The target is a cyclophilin-family-like peptidyl-prolyl cis-trans isomerase (rotamase) from Alphaproteobacteria, possibly a single domain of the full protein.

Target sequence: MIVPDDGIRRVLLSTDDGDMTIAVDGVRAPASAGYFLGEVRAGRFDGTSFYRIATLANQEPGQPAAIEIVQGGGRQPLAPTSPIIPHESTRDTGLRHRRGAISLGRFAPGAVYGGFFLCASDQPALDFGGGRQPDGQGFAAFGMIAEGLDLLDRLFARAESQEILRHEIPIRRIILL

Starting binder sequence: MKTKVLAARAVHTVPQKNAGNEERTDISVVYQLLVEEEDDEGNKELAIRPAVVLTRYDEDGNVIAVPVTTNFV

A model of the two together, with the target as the first chain:
């Protein structure tokens, strides 16, 4: 395993509906990028899925702020051994949740569960100080789609009447380029 | 839907600065909850659900809010 150099790295994410390339920013978000790339190197995303698509139309009522995301990857059961990583807020990194951003799902700040999400549009509610989480810490965006925003739009269009997909979209693999 | 918490196990305790006033500390506790969920027809099922309880304190150490999050990104 190559020691991370805190650089920009690219991954290829493959689905049956096409591929996308994601630029992962280890310079600004070394902990979040390192976590994600560690999972990529372990092959842990291969054979997972995009399992949730949240839209303005299908969002569960009572949420603090509506969001537009495509979420997939890990769904690790919460356990005492579940990881805690440094929370790299968008205030600290400057990596905001713009259209095409990739970010980590989490319970509390830094309490990741292996899920990641892609922003279908600009999502300021997910930034530091945003209203999506009551702690106000936002989510740790760690990269951007470099190629394949059209695939993101095709994935987003597969939303169902509820957020959790009954017809999940396989992630065939995520590999380091 | 009607939900009853039967048991809780704390998994993580995460202190952080309050986003709106960094002189204050918030504490998030991540739980596994064992719950009984009752649908509109009265059917009951057991489930394991994650929850985060955020405790906010004022400068005197008093609890001023305890929001609970059960729907996660």
């Amino acid at each position: 395993m190559i020691v991370p150099d805190d650089g920009i790295r690219r991954v290829l994410l493959s689905t049956d509906d096409g591929d996308m390339t994601i630029a992962v920013d280890g310079v600004r978000a070394p902990a979040s990028a390192g976590y994600f790339l560690g999972e990529v190197r372990a092959g842990r995303f291969d054979g997972t899925s995009f399992y949730r698509i949240a839209t303005l139309a299908n969002q569960e009522p009572g949420q603090p702020a509506a969001i537009e995301i495509v979420q997939g990857g890990g769904r690790q059961p919460l356990a005492p051994t579940s990881p805690i990583i440094p929370h790299e807020s968008t205030r600290d990194t400057g990596l905001r949740h713009r259209r095409g951003a990739i970010s980590l799902g989490r319970f509390a700040p830094g309490a990741v569960y292996g899920g990641f999400f892609l922003c279908a549009s600009d999502q300021p509610a997910l930034d530091f100080g945003g209203g999506r989480q009551p702690d106000g810490q936002g989510f740790a965006a760690f990269g951007m789609i470099a190629e394949g925003l059209d695939l993101l739009d095709r994935l987003f269009a597969r939303a169902e009447s509820q957020e959790i997909l009954r017809h999940e979209i396989p992630i065939r693999r995520i590999i380091l380029l | 839907m009607k939900t009853k918490v039967l048991a809780a196990r704390a998994v993580h305790t995460v202190p952080q600065k309050n986003a709106g006033n960094e002189e204050r500390t918030d504490i998030s506790v991540v739980y596994q909850l064992l719950v009984e969920e009752e649908d509109d027809e009265g059917n009951k099922e057991l489930a394991i659900r994650p929850a985060v309880v955020l405790t906010r304190y004022d400068e005197d150490g008093n609890v001023i809010a305890v929001p609970v999050t059960t729907n996660f990104v």

All structures and effects on binding described here are predicted by computation, and none has been measured.

## Variant 1: E22V and L54G

With E22V and L54G in the starting design, the first template, the modelled interaction becomes much weaker. The binder's Glu22, in a loop, forms a salt bridge with target Arg91, while Leu54, on its third strand, rests against target Pro134 and Asp135. Valine removes the charge and glycine removes a whole side chain. The variant cannot be placed reliably on the target, and either loss could be responsible.

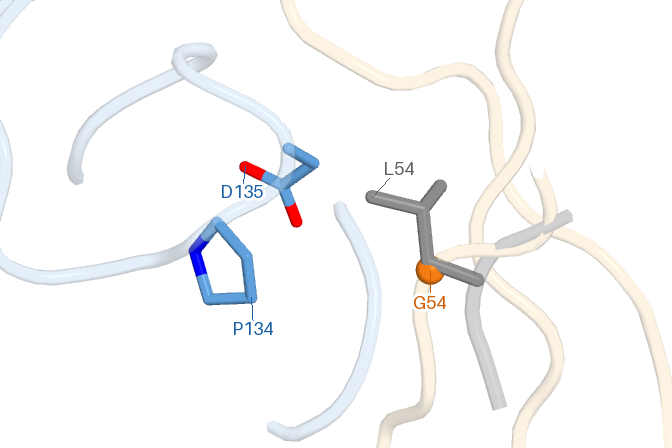
L54G beside target Pro134 and Asp135, overlaid on the template's pose, with the old side chain gray, the new one orange and target residues blue. In every panel, a dashed line is a polar contact in that particular model; the text follows the consensus of the predictions, so the two can differ.

## Variant 2: E22P and L34F

Pairing E22P with L34F greatly weakens the modelled interaction, leaving the binder's position uncertain. Proline cannot keep the salt bridge to target Arg91, and it also restricts the loop's backbone. Binder Leu34, on the second strand, has no consistent contact with the target, so any effect of phenylalanine there may be indirect.

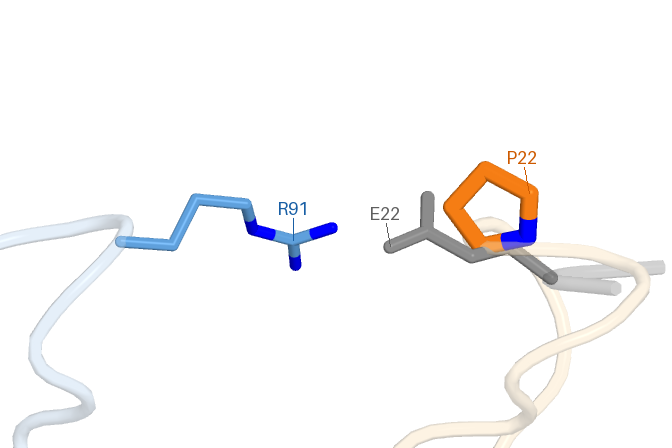
E22P near target Arg91, overlaid on the template's pose.

## Variant 3: E22D and E23D

The modelled interaction is far weaker with E22D and E23D, and no dependable binding mode emerges. Both mutations keep the negative charge but shorten the side chain by a methylene group. Asp22 may fall short of target Arg91, although a contribution from binder position 23, which makes no regular target contact in the template, cannot be excluded.

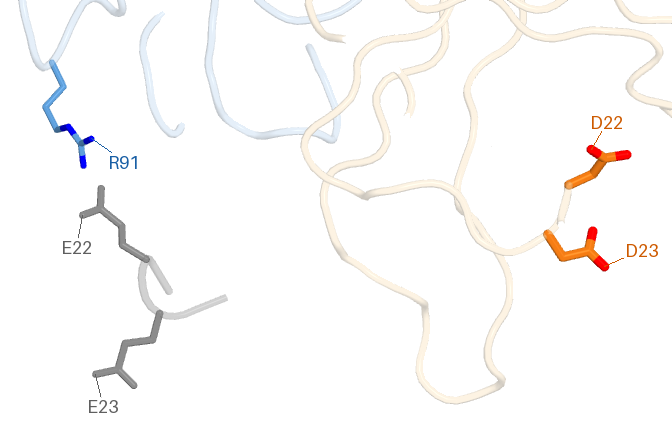
E22D and E23D with target Arg91, overlaid on the template's pose.

## Variant 4: V11L and A19L

V11L and A19L together give a much weaker modelled interaction. In the template, Val11 on the binder's first strand lies against target Leu78 and Pro80, and the loop residue Ala19 meets target Phe128 and Gly136. Leucine keeps both positions nonpolar but needs more room. Crowding at either site could explain why the variant has no well-defined placement.

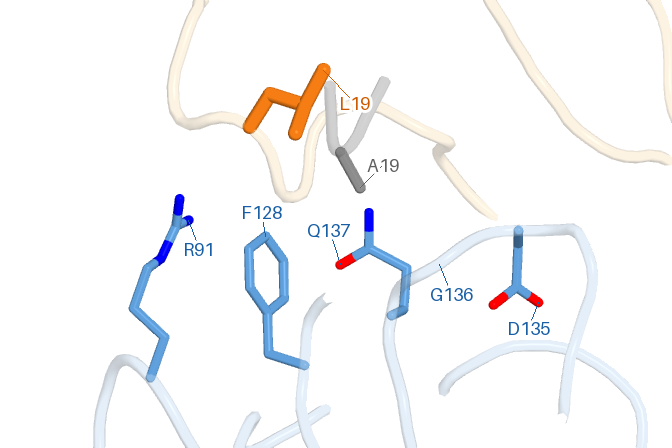
A19L among target Phe128, Asp135, Gly136 and Gln137, overlaid on the template's pose.

## Variant 5: E22Q

On its own, E22Q makes the modelled interaction much weaker. Glutamine has nearly the size and shape of glutamate and can still form hydrogen bonds, but it cannot form a salt bridge with target Arg91. That so conservative a mutation leaves the complex ill-defined suggests that the charge itself matters. Its loss could also account for variants 1 and 2.

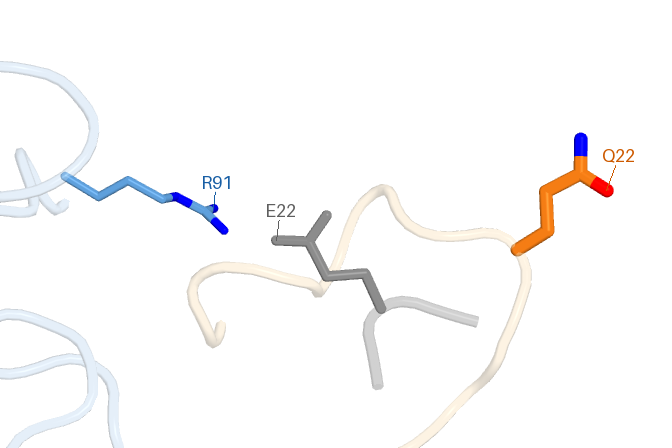
E22Q next to target Arg91, overlaid on the template's pose.

## Variant 6: A19N and E22D

Combining A19N with E22D sharply weakens the modelled interaction, and the binder's location is again unresolved. Asparagine puts a larger, polar group where alanine's methyl meets target Phe128 and Gly136, while aspartate shortens the reach toward target Arg91. The result agrees with variant 3 in suggesting that length matters at binder position 22, though neither variant isolates E22D.

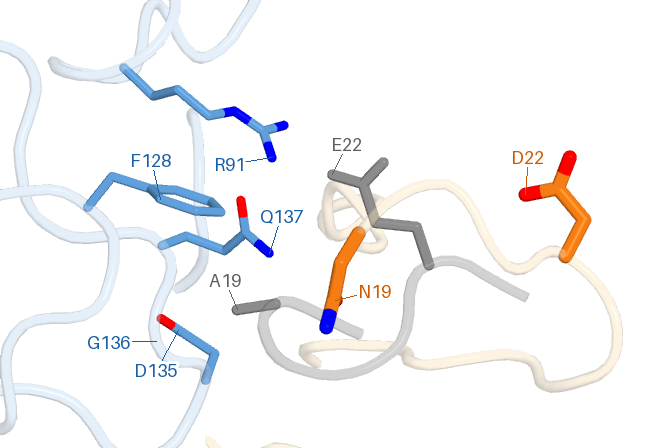
A19N and E22D with target Arg91, Phe128 and Gly136, overlaid on the template's pose.

## Variant 7: V11K

Under V11K, the modelled interaction becomes far weaker. A long, charged side chain replaces the compact valine that touches target Leu78 and Pro80, and no reliable complex is predicted. These nonpolar side chains offer no partner for an ammonium group, so lysine probably suits the site in neither shape nor chemistry.

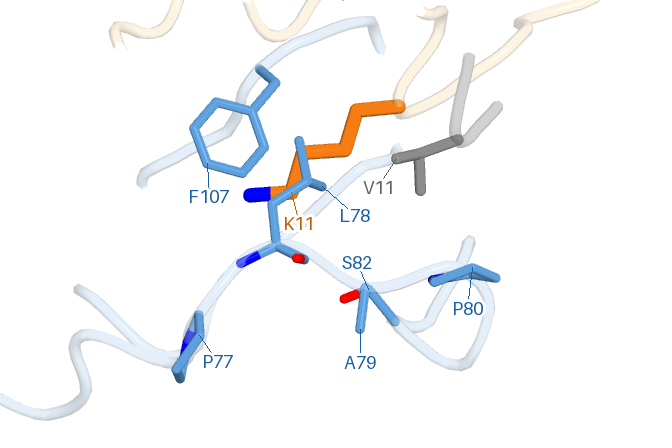
V11K near target Leu78, Ala79 and Pro80, overlaid on the template's pose.

## Variant 8: R9E

R9E weakens the modelled interaction severely, leaving no trustworthy arrangement of the chains. Arg9, on the binder's first strand, only grazes target Pro80, and so slight a contact does not explain the result. Reversing the charge may disturb the binder's own fold or its wider electrostatic match to the target.

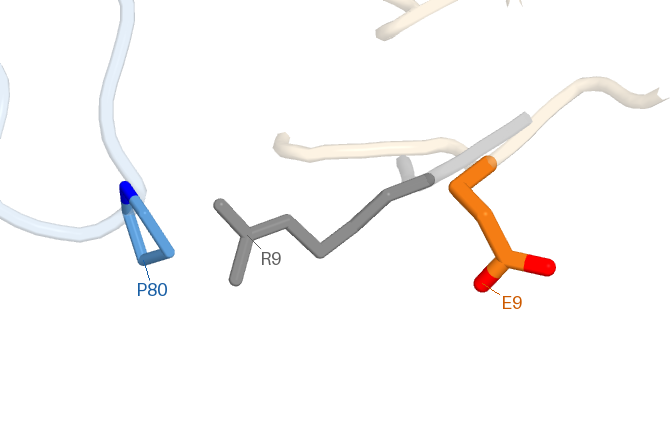
R9E beside target Pro80, overlaid on the template's pose.

## Variant 9: Q16T

With Q16T, the modelled interaction gets stronger. Like the glutamine it replaces, Thr16 on the binder's first strand sits against target Pro109 and Gln137. Elsewhere, binder Asn71 loses its hydrogen bond to target Glu60, so the contacts do not account for the gain. Threonine is shorter, branched at its β-carbon and well suited to strands, and it may steady this segment. The variant becomes the template.

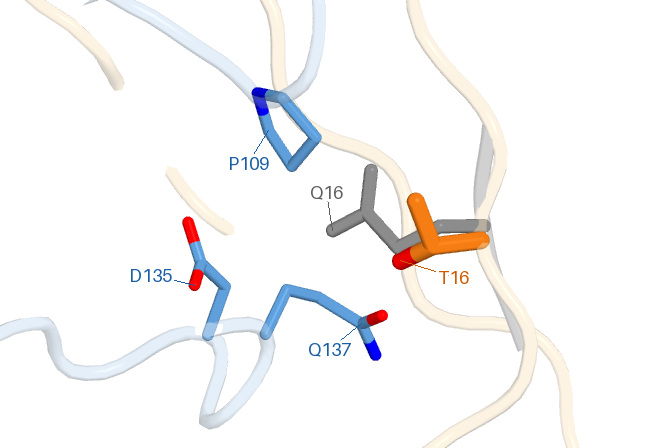
Q16T with target Pro109, Asp135 and Gln137.

## Variant 10: V11F

Adding V11F to the new template makes the modelled interaction weaker. Binder Val11 touches target Leu78 and Pro80, whereas Phe11 touches Ala79 and Pro80. Binder Val30 also loses contact with target Leu78, while binder Phe72 gains contact with target Gln76. The ring is nonpolar like valine, but its bulk appears to loosen the fit around Leu78. The template keeps Val11.

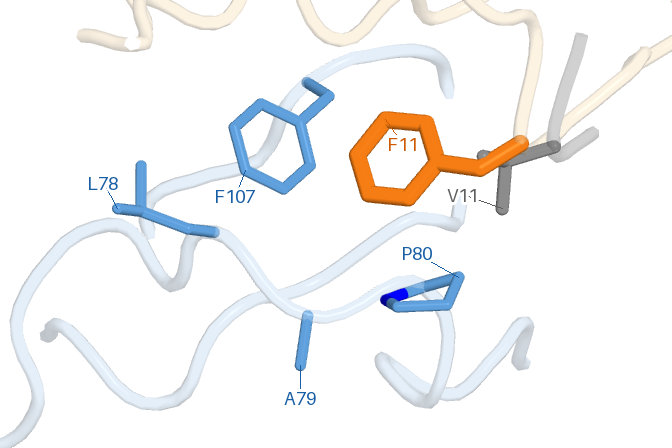
V11F among target Leu78, Ala79, Pro80 and Phe107.

## Variant 11: H12Y and Q32M

A much weaker modelled interaction follows from H12Y and Q32M, with no credible placement on the target. Binder His12, on the first strand, hydrogen-bonds to the backbone of target Ser82 and leans on Ile84. Binder Gln32, on the second, lies against target Leu78 and hydrogen-bonds to its backbone. Tyrosine carries its polar group farther out than histidine does, and methionine lacks a side-chain donor. Either bond, or both, may therefore be lost.

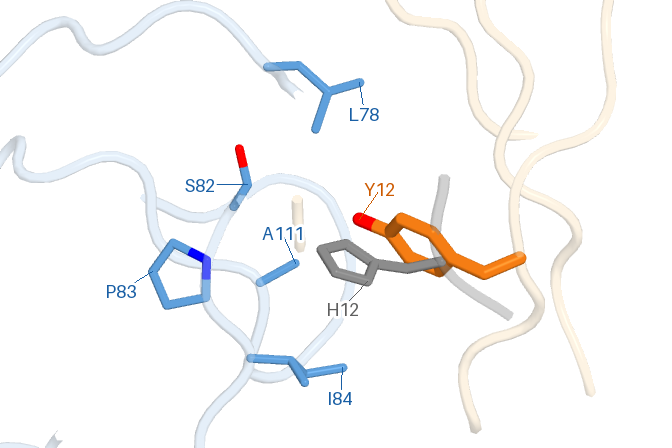
H12Y near target Ser82, Pro83 and Ile84, overlaid on the template's pose.

## Variant 12: G20K and P67Y

G20K and P67Y together strengthen the modelled interaction. Neither glycine nor lysine at binder loop position 20 makes lasting contact with the target. On the binder's fourth strand, Pro67 touched target Pro134 in the starting design but no longer does so consistently in the template, and Tyr67 restores that contact. Aromatic rings often stack well against proline, which offers a plausible explanation, although the two mutations are not tested separately.

The binder's first strand also adjusts. Val11 gains contact with target Ala79, His12 gains a hydrogen bond to the backbone of target Pro83, and Val14 picks up target Pro109 as Thr16 loses it. Both mutations join Q16T in the template.

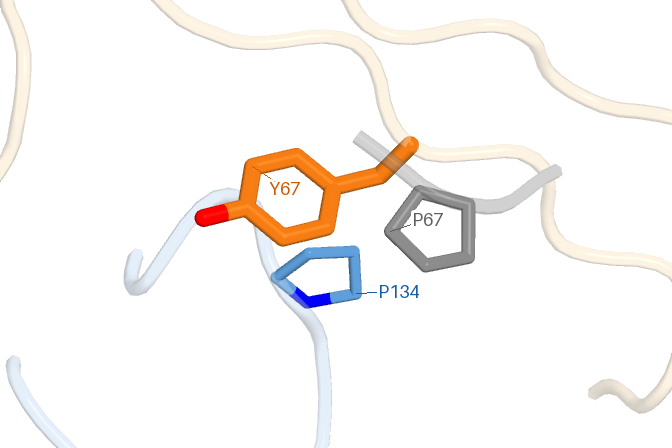
P67Y with target Pro134.

## Variant 13: V11P

The modelled interaction turns far weaker with V11P, and the binding mode becomes uncertain. In the template, binder Val11 now contacts target Leu78, Ala79 and Pro80. Proline is also small and nonpolar, but it lacks a backbone NH and may distort the first strand. Together with the leucine, lysine and phenylalanine variants, this suggests that the position needs a compact, nonpolar residue compatible with a strand.

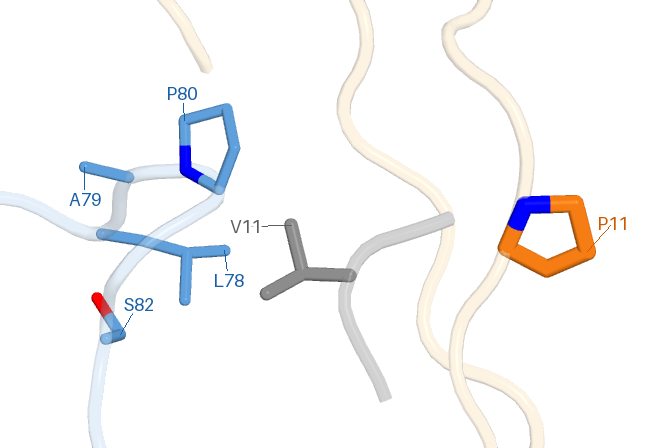
V11P near target Leu78, Ala79, Pro80 and Ser82, overlaid on the template's pose.

## Variant 14: K20Q

K20Q leaves the modelled interaction essentially unchanged. Binder Lys20 has no persistent target partner and Gln20 only brushes target Gly129, while binder Leu54 loses contact with target Pro134. A positive charge at position 20 thus seems unnecessary, although this does not show whether replacing the original glycine helped. Lys20 stays in the template.

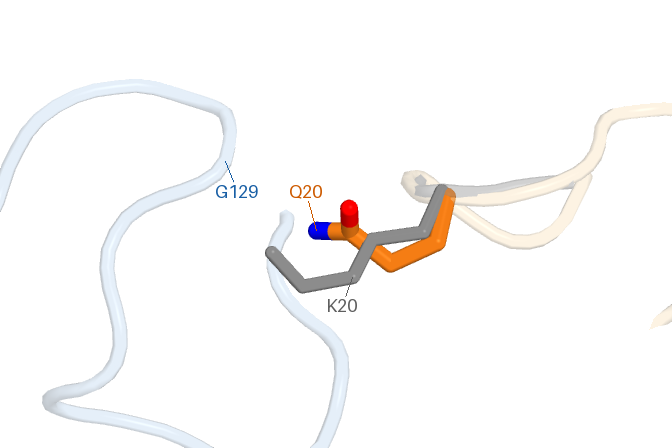
K20Q near target Gly129.

## Variant 15: V52T

With V52T, the modelled interaction is about as strong as before. Val52, on the binder's third strand, rests against target Phe107, whereas the similarly shaped threonine hydrogen-bonds to that residue's backbone.

The binder's C-terminal bonds also rearrange. Asn71 gains hydrogen bonds to target Gln63 and Gln133. Phe72 gives up its bond to target Arg52 and takes over the backbone pairing with target Arg106 from Val73, which also loses its bond to target Tyr113. These gains and losses may roughly cancel, and the template keeps Val52.

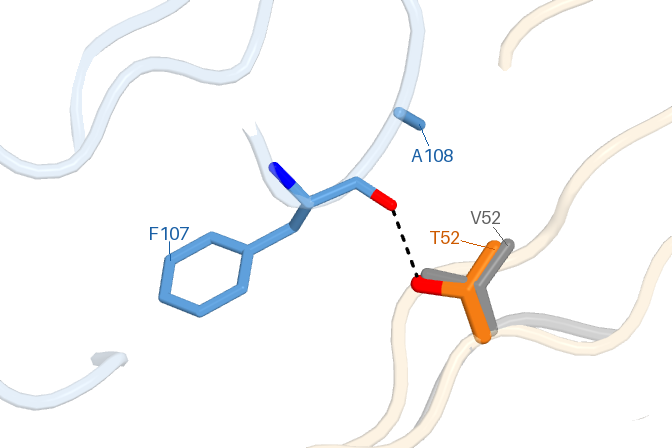
V52T with target Phe107 and Ala108.

## Final design

The best design carries Q16T, G20K and P67Y. Its modelled interaction is much stronger than that of the starting design, and its interface is predicted with confidence.

Final binder sequence: MKTKVLAARAVHTVPTKNAKNEERTDISVVYQLLVEEEDDEGNKELAIRPAVVLTRYDEDGNVIAVYVTTNFV

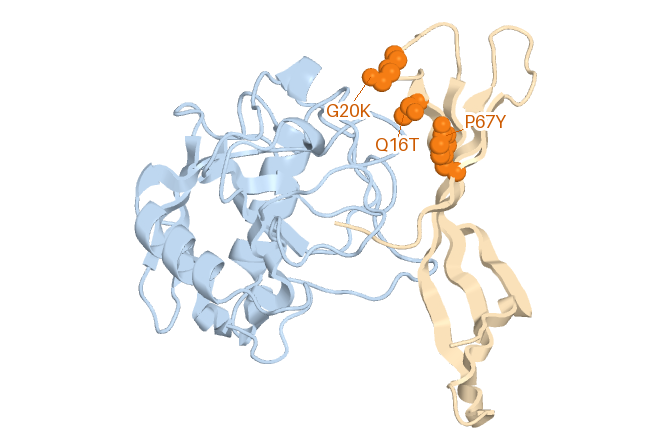
The whole final complex, with the target pale blue, the binder pale orange and the side chains that differ from the start as orange spheres.

## What the predictions favor

The predictions favor a binder that covers the target's loops with closely fitting side chains and reaches the helical Arg91 with a negative charge. That means glutamate at binder position 22, valine at 11 against target Leu78 to Pro80, and threonine at 16 beside target Gln137. Arginine is preferred to glutamate at 9, for unclear reasons. Tyrosine at 67, against target Pro134, is favored in combination with lysine or glutamine at 20.

Evidence from paired mutations, which is less direct, supports keeping the binder's small Ala19 against target Phe128 and Gly136, its nonpolar Leu54 against target Pro134 and Asp135, and its His12 and Gln32 as hydrogen-bond partners for the target's backbone. Target Phe107 is surrounded by binder Val30, Pro50, Val52 and Phe72, with threonine tolerated at 52. Binder Phe72 and Val73 also make backbone hydrogen bonds to target Arg52, Arg106 and Tyr113, though neither is tested by mutation.

The predictions disfavor removing the charge at binder position 22, reversing it at 9, and placing a bulky residue, lysine or proline at 11. Shortening Glu22 and enlarging Ala19 are probably also best avoided.